# Nanobody variants against 7,8-dihydroneopterin aldolase

Target, 7,8-dihydroneopterin aldolase from Hyphomicrobiales: MSGRYTITMKNCAFYAYHGVLPEEERMGQRFFVDVTVDVDDAAALADDFTNAVDYGGLYPVVGAVVTERRFQLIEALAAAIAEAVAAYHQAITRVEVAVRKPSVPIPGILDHVEARLVRDVR

Starting nanobody, numbered sequentially along the chain: QWQLVESGGGLVQAGGSLRLSCTASGFAVSNYVMGWYRQTAGNEREWVAFIFRSGVTIYADSVKGRFTISRDNAKNTVYLQMNSLKPEDTAVYYCAAIRARSGATSWGQGTPVTVSS

Backbone model:
């Protein structure tokens, strides 16, 4: 029996060195990541621990990309996260990634800039 | 019980190569994301490479193009081929299995690698 559901990891915080400015590369800042995966899989609905998509494994995969790769653009970071998440489990059919950067070097007052990317996995 | 045992570390001159091995027991390496991490004295453990269940691989920027992760499912073993080694690669290298819903990463004991200049 196939089952379809969504798993979201919301507001995952990491310290990293993404950005175009030399100060960003030198000093770093916090980045916040949301990951949503659509899953077409009966394993979790049948309580099948071994075969279900698990957020416990997704989190360190996301963390590895955010902290051990460096991108100038948060759009590129979001794409790299989506690629890694899509590779994580064959039951994942869609990946949505949001990256938030609260310390944006622009002349303005705002909470953050967000890059959001959707990747369909067929 | 899950166990991961690393081997293949040692002393090597800059520009040289080493191949690390990680043999797993208690589970099949083909069923999990397997990886390598490394740790230098006084620093946090940093990710080096993953090999996904599909066989897809990804690497940290610091090692891309020089290191290759692979696995041999028949021997239940994951490898890290390290080429063009630099003194900055000096660390203790840990094999990792990314476990399902337990939330815990399983680690080996580590194998030290020293790259002399």
């Amino acid at each position: 029996m196939s089952g379809r559901y969504t798993i979201t990891m919301k507001n995952c915080a990491f310290y990293a060195y993404h950005g175009v400015l030399p100060e960003e590369e030198r000093m770093g800042q916090r980045f916040f990541v949301d990951v949503t995966v659509d899953v077409d899989d009966a394993a979790a609905l049948a309580d099948d621990f071994t075969n279900a998509v698990d957020y416990g494994g997704l989190y360190p995969v996301v963390g590895a990309v955010v902290t051990e790769r460096r991108f100038q653009l948060i759009e590129a970071l979001a794409a790299a996260i989506a690629e890694a998440v899509a590779a994580y489990h064959q039951a994942i059919t869609r990946v949505e990634v949001a990256v938030r950067k609260p310390s944006v070097p622009i002349p303005g007052i705002l909470d953050h800039v967000e890059a959001r990317l959707v990747r369909d996995v067929r | 019980q899950w166990q991961l045992v690393e081997s293949g570390g040692g002393l090597v001159q800059a520009g040289g190569s080493l191949r690390l091995s990680c043999t797993a027991s208690g589970f099949a390496v083909s069923n999990y994301v397997m990886g390598w991490y490394r740790q230098t004295a006084g620093n946090e453990r940093e990710w080096v490479a993953f090999i996904f269940r599909s066989g897809v691989t990804i690497y940290a920027d610091s090692v891309k193009g020089r290191f290759t992760i692979s696995r041999d499912n028949a021997k239940n073993t994951v490898y890290l081929q390290m080429n063009s080694l630099k003194p900055e690669d000096t660390a203790v290298y840990y094999c990792a299995a990314i476990r399902a819903r337990s939330g815990a990463t399983s680690w080996g004991q580590g194998t030290p690698v020293t790259v002399s200049s």

All structures and effects on binding came from a computational model and its assessment of the interface, not from measurement.

## The CDR2 contacts and the CDR3 arginines

The first candidate combined two CDR2 mutations, F50N and R53K. Phe50 had rested against Val61 and Ala64 on a target helix, and Arg53 had formed a hydrogen bond to target His89. The pair was predicted to diminish binding severely. The nanobody could no longer be placed reliably on the target. A small polar asparagine is probably a poor cover for that hydrophobic patch, but its effect could not be separated from that of the lysine.

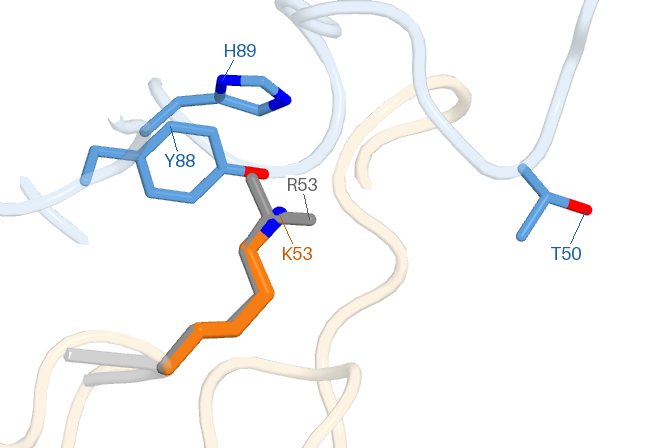
R53K, with the variant laid onto the parent's pose, showing the old side chain in gray, the new one in orange and target Thr50, Tyr88 and His89 in blue. Dashes in these pictures mark polar contacts in a single prediction; only those that persist from model to model count as bonds in the text.

R99P replaced a CDR3 arginine that only grazed target Asp54, Gly56 and Gly57. Predicted binding diminished, and the starting design remained the parent sequence. Pro99 made no consistent contact with the target, and the nanobody shifted. Proline restricts the backbone and lacks an amide hydrogen, so it may have altered how the loop presented its other residues.

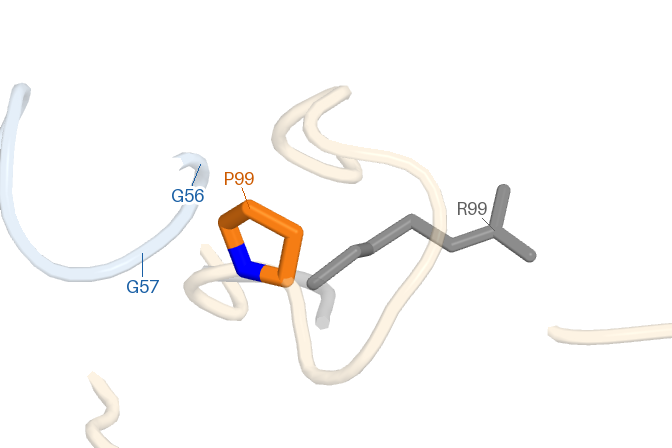
R99P beside target Gly56 and Gly57.

Further along CDR3, R101W exchanged an arginine that lay against Phe49 and Asp54 in a target loop. This mutation was predicted to boost binding and entered the parent sequence. Trp101 spread across target Phe49, Ala52, Val53, Asp54 and Tyr55. Its side chain hydrogen-bonded to the Phe49 backbone, and its own backbone to Asp54. The broad indole ring, with its NH donor, apparently suited this mix of nonpolar surface and exposed backbone well enough to outweigh the loss of the bond between binder Arg53 and target His89.

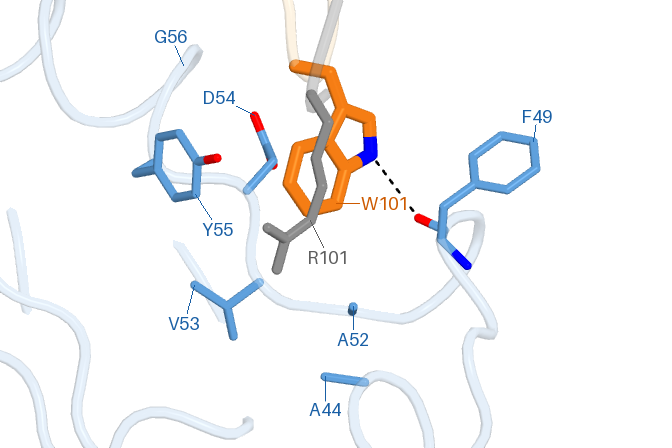
R101W among target Phe49, Ala52, Val53, Asp54 and Tyr55.

## The edges near target Ala87 and Asp54

S54N altered a CDR2 serine in marginal contact with target Ala87. The model predicted a boost in binding, so Asn54 was carried forward. Its contact with Ala87 was just as faint, but the neighboring binder Arg53 gained a hydrogen bond to the backbone of target Tyr88. The direct contacts of Asn54 did not explain the gain, which may have come from an effect on the shape of the CDR2 turn.

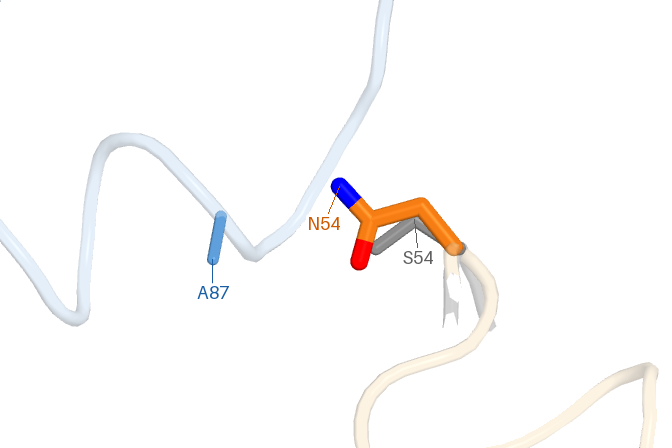
S54N near target Ala87.

The next candidate paired A100P and T105I in CDR3. In the parent sequence, Ala100 only brushed target Asp54, and Thr105 had no lasting contact with the target. Together the mutations were predicted to boost binding, and both were kept. Pro100 settled against Asp54 and binder Ile98 regained a contact with target Gly57, while Ile105 stayed out of the interface. Fuller contact at position 100 is a plausible reason, although neither mutation was tested alone.

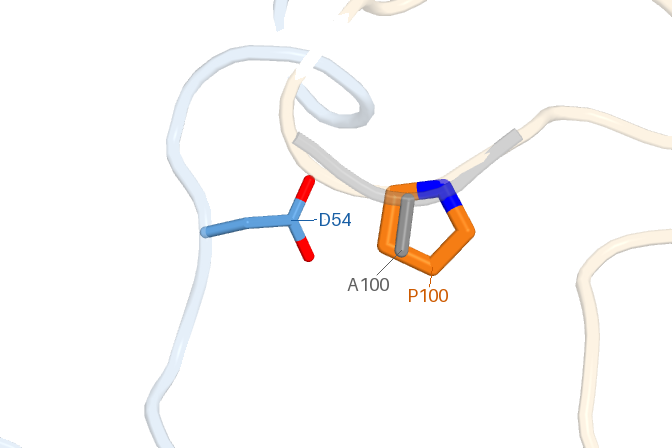
A100P next to target Asp54.

## Around binder positions 52 and 101

F52Y and W101I were then made in the parent sequence, which now carried S54N, A100P, R101W and T105I. Phe52 in CDR2 had nestled among target Val61, Ala84, Ala87 and Tyr88, and Trp101 had covered target Phe49 and Ala52 through Tyr55. Binding was predicted to diminish sharply. Tyr52 kept three of its nonpolar contacts and hydrogen-bonded to the Ala84 backbone. Ile101 retained only the Phe49 contact and the bond from its backbone to Asp54, and binder Ile98 and Pro100 lost touch with target Gly57 and Asp54, respectively. The smaller CDR3 footprint probably contributed, but the added hydroxyl at position 52 may also have carried a cost.

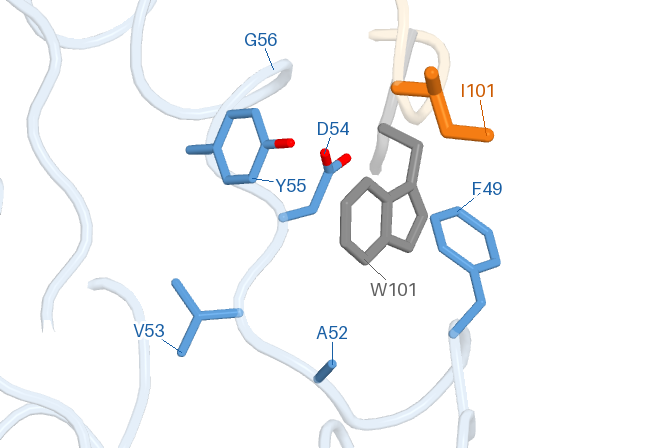
W101I with target Phe49 and Ala52 through Gly56.

W101L changed only the tryptophan lying across that target loop, and it was predicted to diminish binding. Leu101 still met target Phe49 and kept the bond from its backbone to target Asp54, but the other contacts of the indole were gone, as was the contact of binder Pro100 with Asp54. Hydrophobicity alone seemed insufficient here, since leucine offers neither a wide flat surface nor a side-chain hydrogen bond donor.

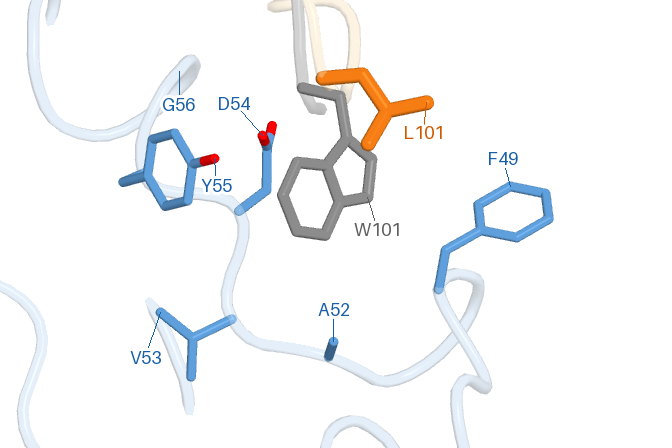
W101L facing target Phe49, Ala52, Val53, Asp54 and Tyr55.

Another candidate joined R53L in CDR2 with P100K in CDR3. By this stage Arg53 only skimmed target Tyr88 and His89, while Pro100 leaned on target Asp54. Predicted binding was essentially unchanged, and neither mutation was adopted. Leu53 found no stable partner on the target, and Lys100 lay against Asp54 without forming a salt bridge. Unless two opposing effects cancelled, neither the arginine nor the proline ring was essential.

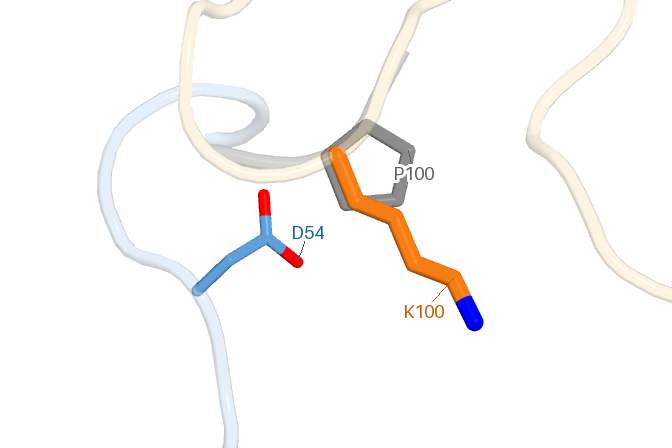
P100K alongside target Asp54.

F52V, on its own, shrank the CDR2 side chain that spanned target Val61, Ala84, Ala87 and Tyr88. The prediction was greatly diminished binding. Val52 reached only Ala87. The phenyl ring had bridged two helical stretches of the target, and valine, although also hydrophobic, was probably too short to fill the space between them.

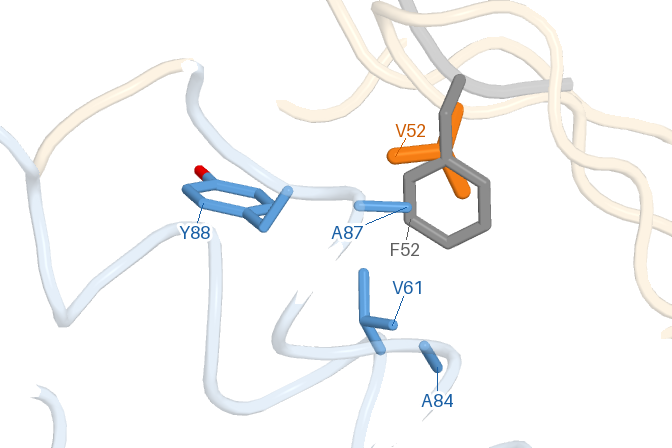
F52V among target Val61, Ala84, Ala87 and Tyr88.

V33L in CDR1 was tried together with W101K. Val33 had touched target Tyr88, and Trp101 had made its broad contact with the target's Phe49 loop. This combination was predicted to diminish binding by a wide margin. The nanobody took up a different pose, with Leu33 against target Arg69 and Lys101 against target Tyr17. Loss of the indole, crowding by the larger leucine, or both may have made the original arrangement unfavorable.

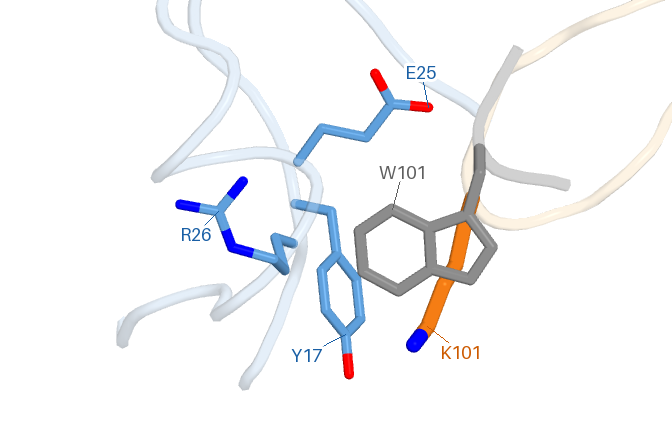
W101K, with the parent nanobody laid onto the new pose, near target Tyr17, Glu25 and Arg26.

## CDR2 and CDR3 along the target helices and adjoining loop

N54D put a negative charge where Asn54 of CDR2 lightly touched target Ala87. Binding was predicted to stay about level, and the parent sequence kept asparagine. Asp54 made the same glancing contact. Asparagine and aspartate have similar shapes and are both common in tight turns, which fits the idea that loop geometry mattered more than charge at this position.

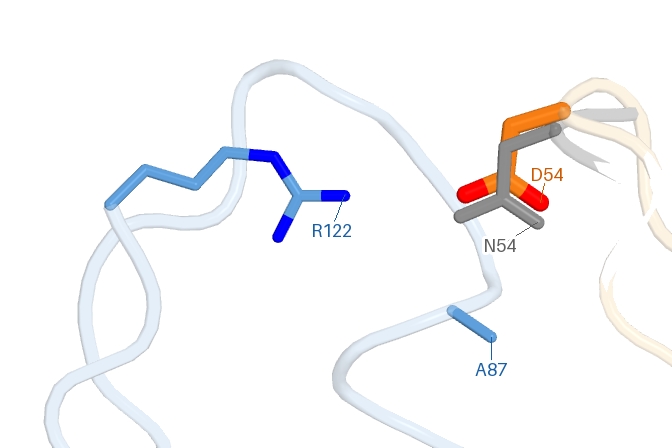
N54D near target Ala87 and Arg122.

F52V appeared again, this time with I98Q in CDR3. Phe52 had occupied the patch between target Val61 and Tyr88, and Ile98 had sat against target Gly57 and Pro60. Modelled binding diminished steeply. No dependable pose emerged, so the new contacts could not be read. F52V had already caused a large predicted loss alone, and putting a polar glutamine at a second nonpolar contact may have further unsettled the complex.

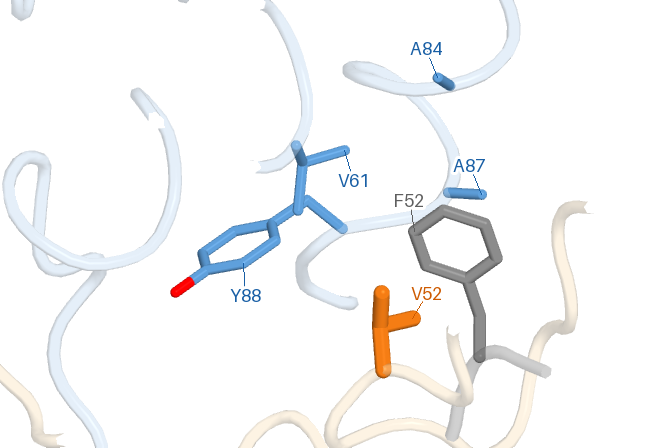
F52V from the double mutant, with target Val61, Ala84, Ala87 and Tyr88.

V56M lengthened a CDR2 side chain that rested on target Ala87. It made no appreciable difference to predicted binding and was not retained. Met56 kept the Ala87 contact and also reached target Glu83. The extra contact may have been too exposed to add much, or offset by the cost of ordering a flexible side chain.

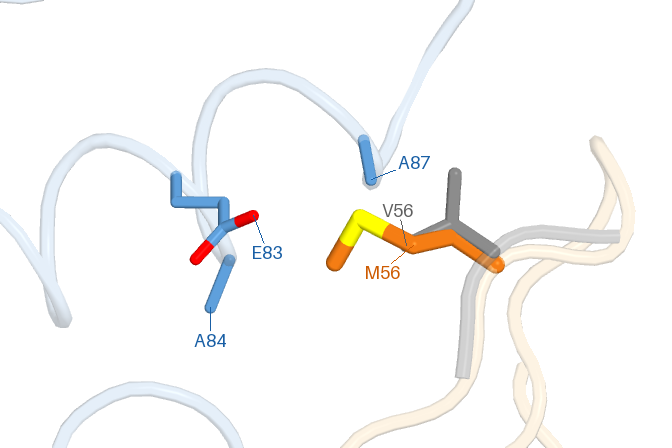
V56M beside target Glu83, Ala84 and Ala87.

With P100V, a branched side chain replaced the CDR3 proline next to target Asp54. Predicted binding held steady, and proline stayed in the parent sequence. Val100 maintained the Asp54 contact, although binder Ile98 lost its contact with target Gly57. Proline, valine and lysine had all reached Asp54, suggesting that some bulk at position 100 was enough and that a rigid backbone was not required.

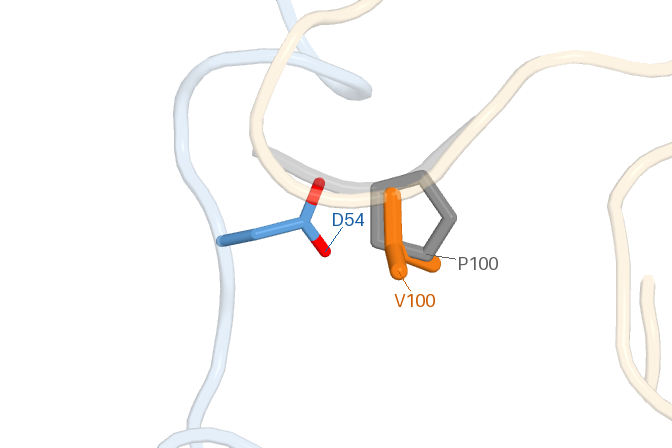
P100V next to target Asp54.

Two CDR2 mutations, F52L and Y59N, came in one candidate. Phe52 had contacted target Val61, Ala84, Ala87 and Tyr88, whereas Tyr59 was only just within reach of target Arg69. They were predicted to diminish binding strongly. Leu52 held on to Val61, Ala84 and Ala87 but lost Tyr88, and Asn59 remained at the fringe of Arg69. Elsewhere, binder Val33, Arg53 and Asn54 gained contacts with target Val61, Tyr88 and Ala87, respectively, while binder Trp101 lost target Ala52. Losing the aromatic pairing of Phe52 with Tyr88 is a reasonable explanation, though a contribution from Y59N could not be excluded.

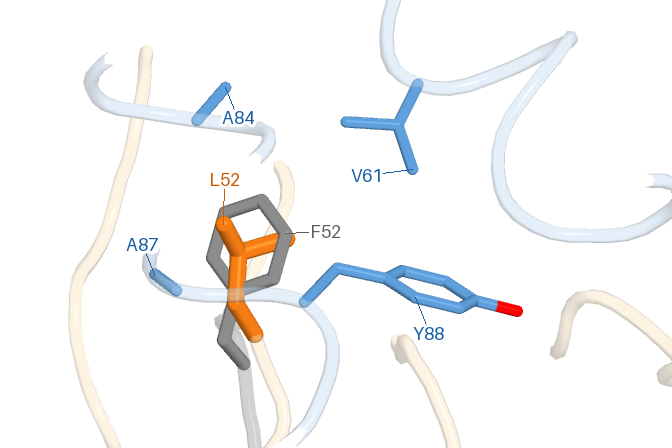
F52L surrounded by target Val61, Ala84, Ala87 and Tyr88.

W101Y substituted another aromatic residue for the tryptophan covering target Phe49 and Ala52 through Tyr55. The model predicted diminished binding. Tyr101 touched Phe49 and Asp54 and kept the bond from its own backbone to Asp54. It lacked the contacts with Ala52, Val53 and Tyr55, as well as the hydrogen bond to the Phe49 backbone. The site therefore appeared to favor the particular size and donor placement of indole over aromatic character in general.

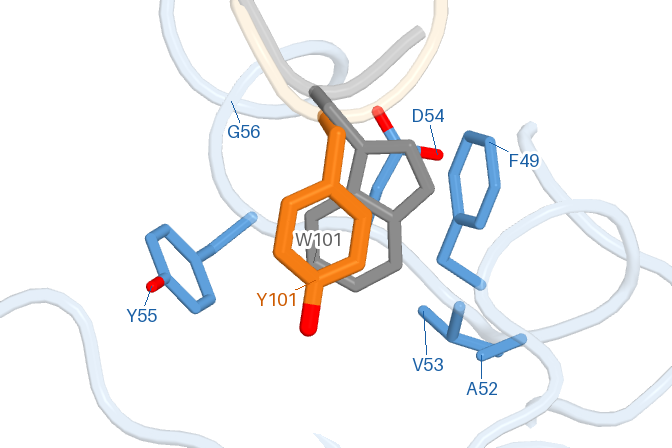
W101Y against target Phe49 and Ala52 through Gly56.

I98T placed a smaller, more polar residue where Ile98 of CDR3 met target Gly57 and Pro60. This was predicted to diminish binding, and isoleucine was kept. Thr98 still touched Gly57 but no longer reached Pro60. Glycine and proline give this part of the helix a largely nonpolar face, which the longer hydrocarbon side chain probably covered better.

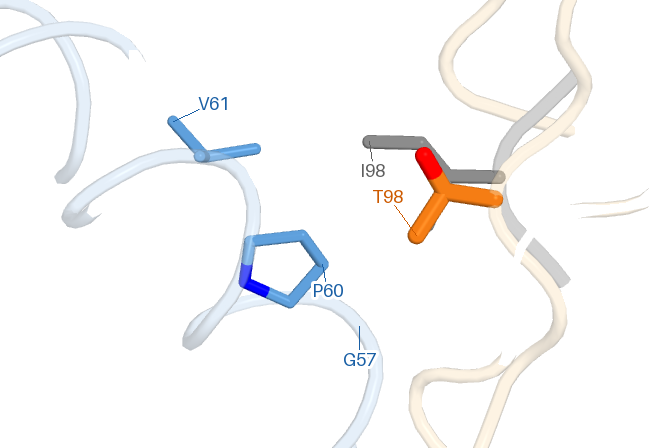
I98T near target Gly57, Pro60 and Val61.

## The whole interface

The best design overall carried S54N, A100P, R101W and T105I. Together these mutations were predicted to boost binding greatly over the starting nanobody, and the interface was modelled with confidence.

Final sequence: QWQLVESGGGLVQAGGSLRLSCTASGFAVSNYVMGWYRQTAGNEREWVAFIFRNGVTIYADSVKGRFTISRDNAKNTVYLQMNSLKPEDTAVYYCAAIRPWSGAISWGQGTPVTVSS

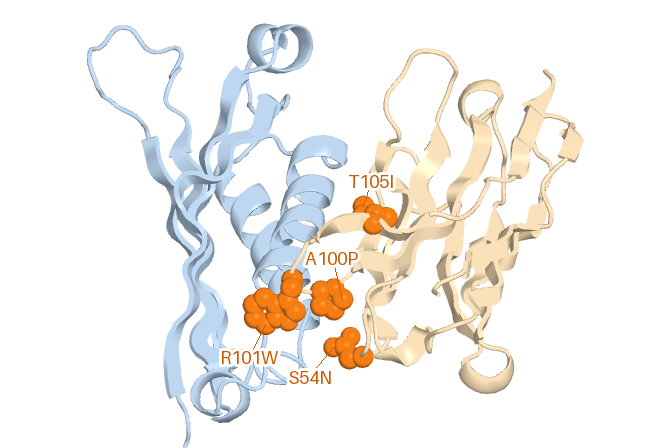
The whole final complex, with the target in pale blue, the nanobody in pale orange and the side chains that differ from the start as orange spheres.

The predictions favored a binder with two aromatic anchors. One was tryptophan at position 101, lying across target Phe49 and Ala52 through Tyr55 and donating a hydrogen bond to the loop's backbone. The other was phenylalanine at position 52, filling the space among target Val61, Ala84, Ala87 and Tyr88. Nonpolar side chains covered the helix between these sites, with binder Ile98 on target Gly57 and Pro60 and binder Phe50 on target Val61 and Ala64, although the evidence for Phe50 came only from a double mutant. In the framework, Trp47 met target Ala64 and Glu68, and Asp61 formed a salt bridge with target Arg69, but neither was varied.

The binder's edges allowed more freedom. The predictions favored asparagine or aspartate over serine at position 54, and accepted valine or methionine at 56 and proline or valine at 100, as well as lysine there alongside R53L. They argued against replacing Trp101, even with tyrosine, against shrinking Phe52, against a small polar residue at 98 and probably at 50, and against proline at 99.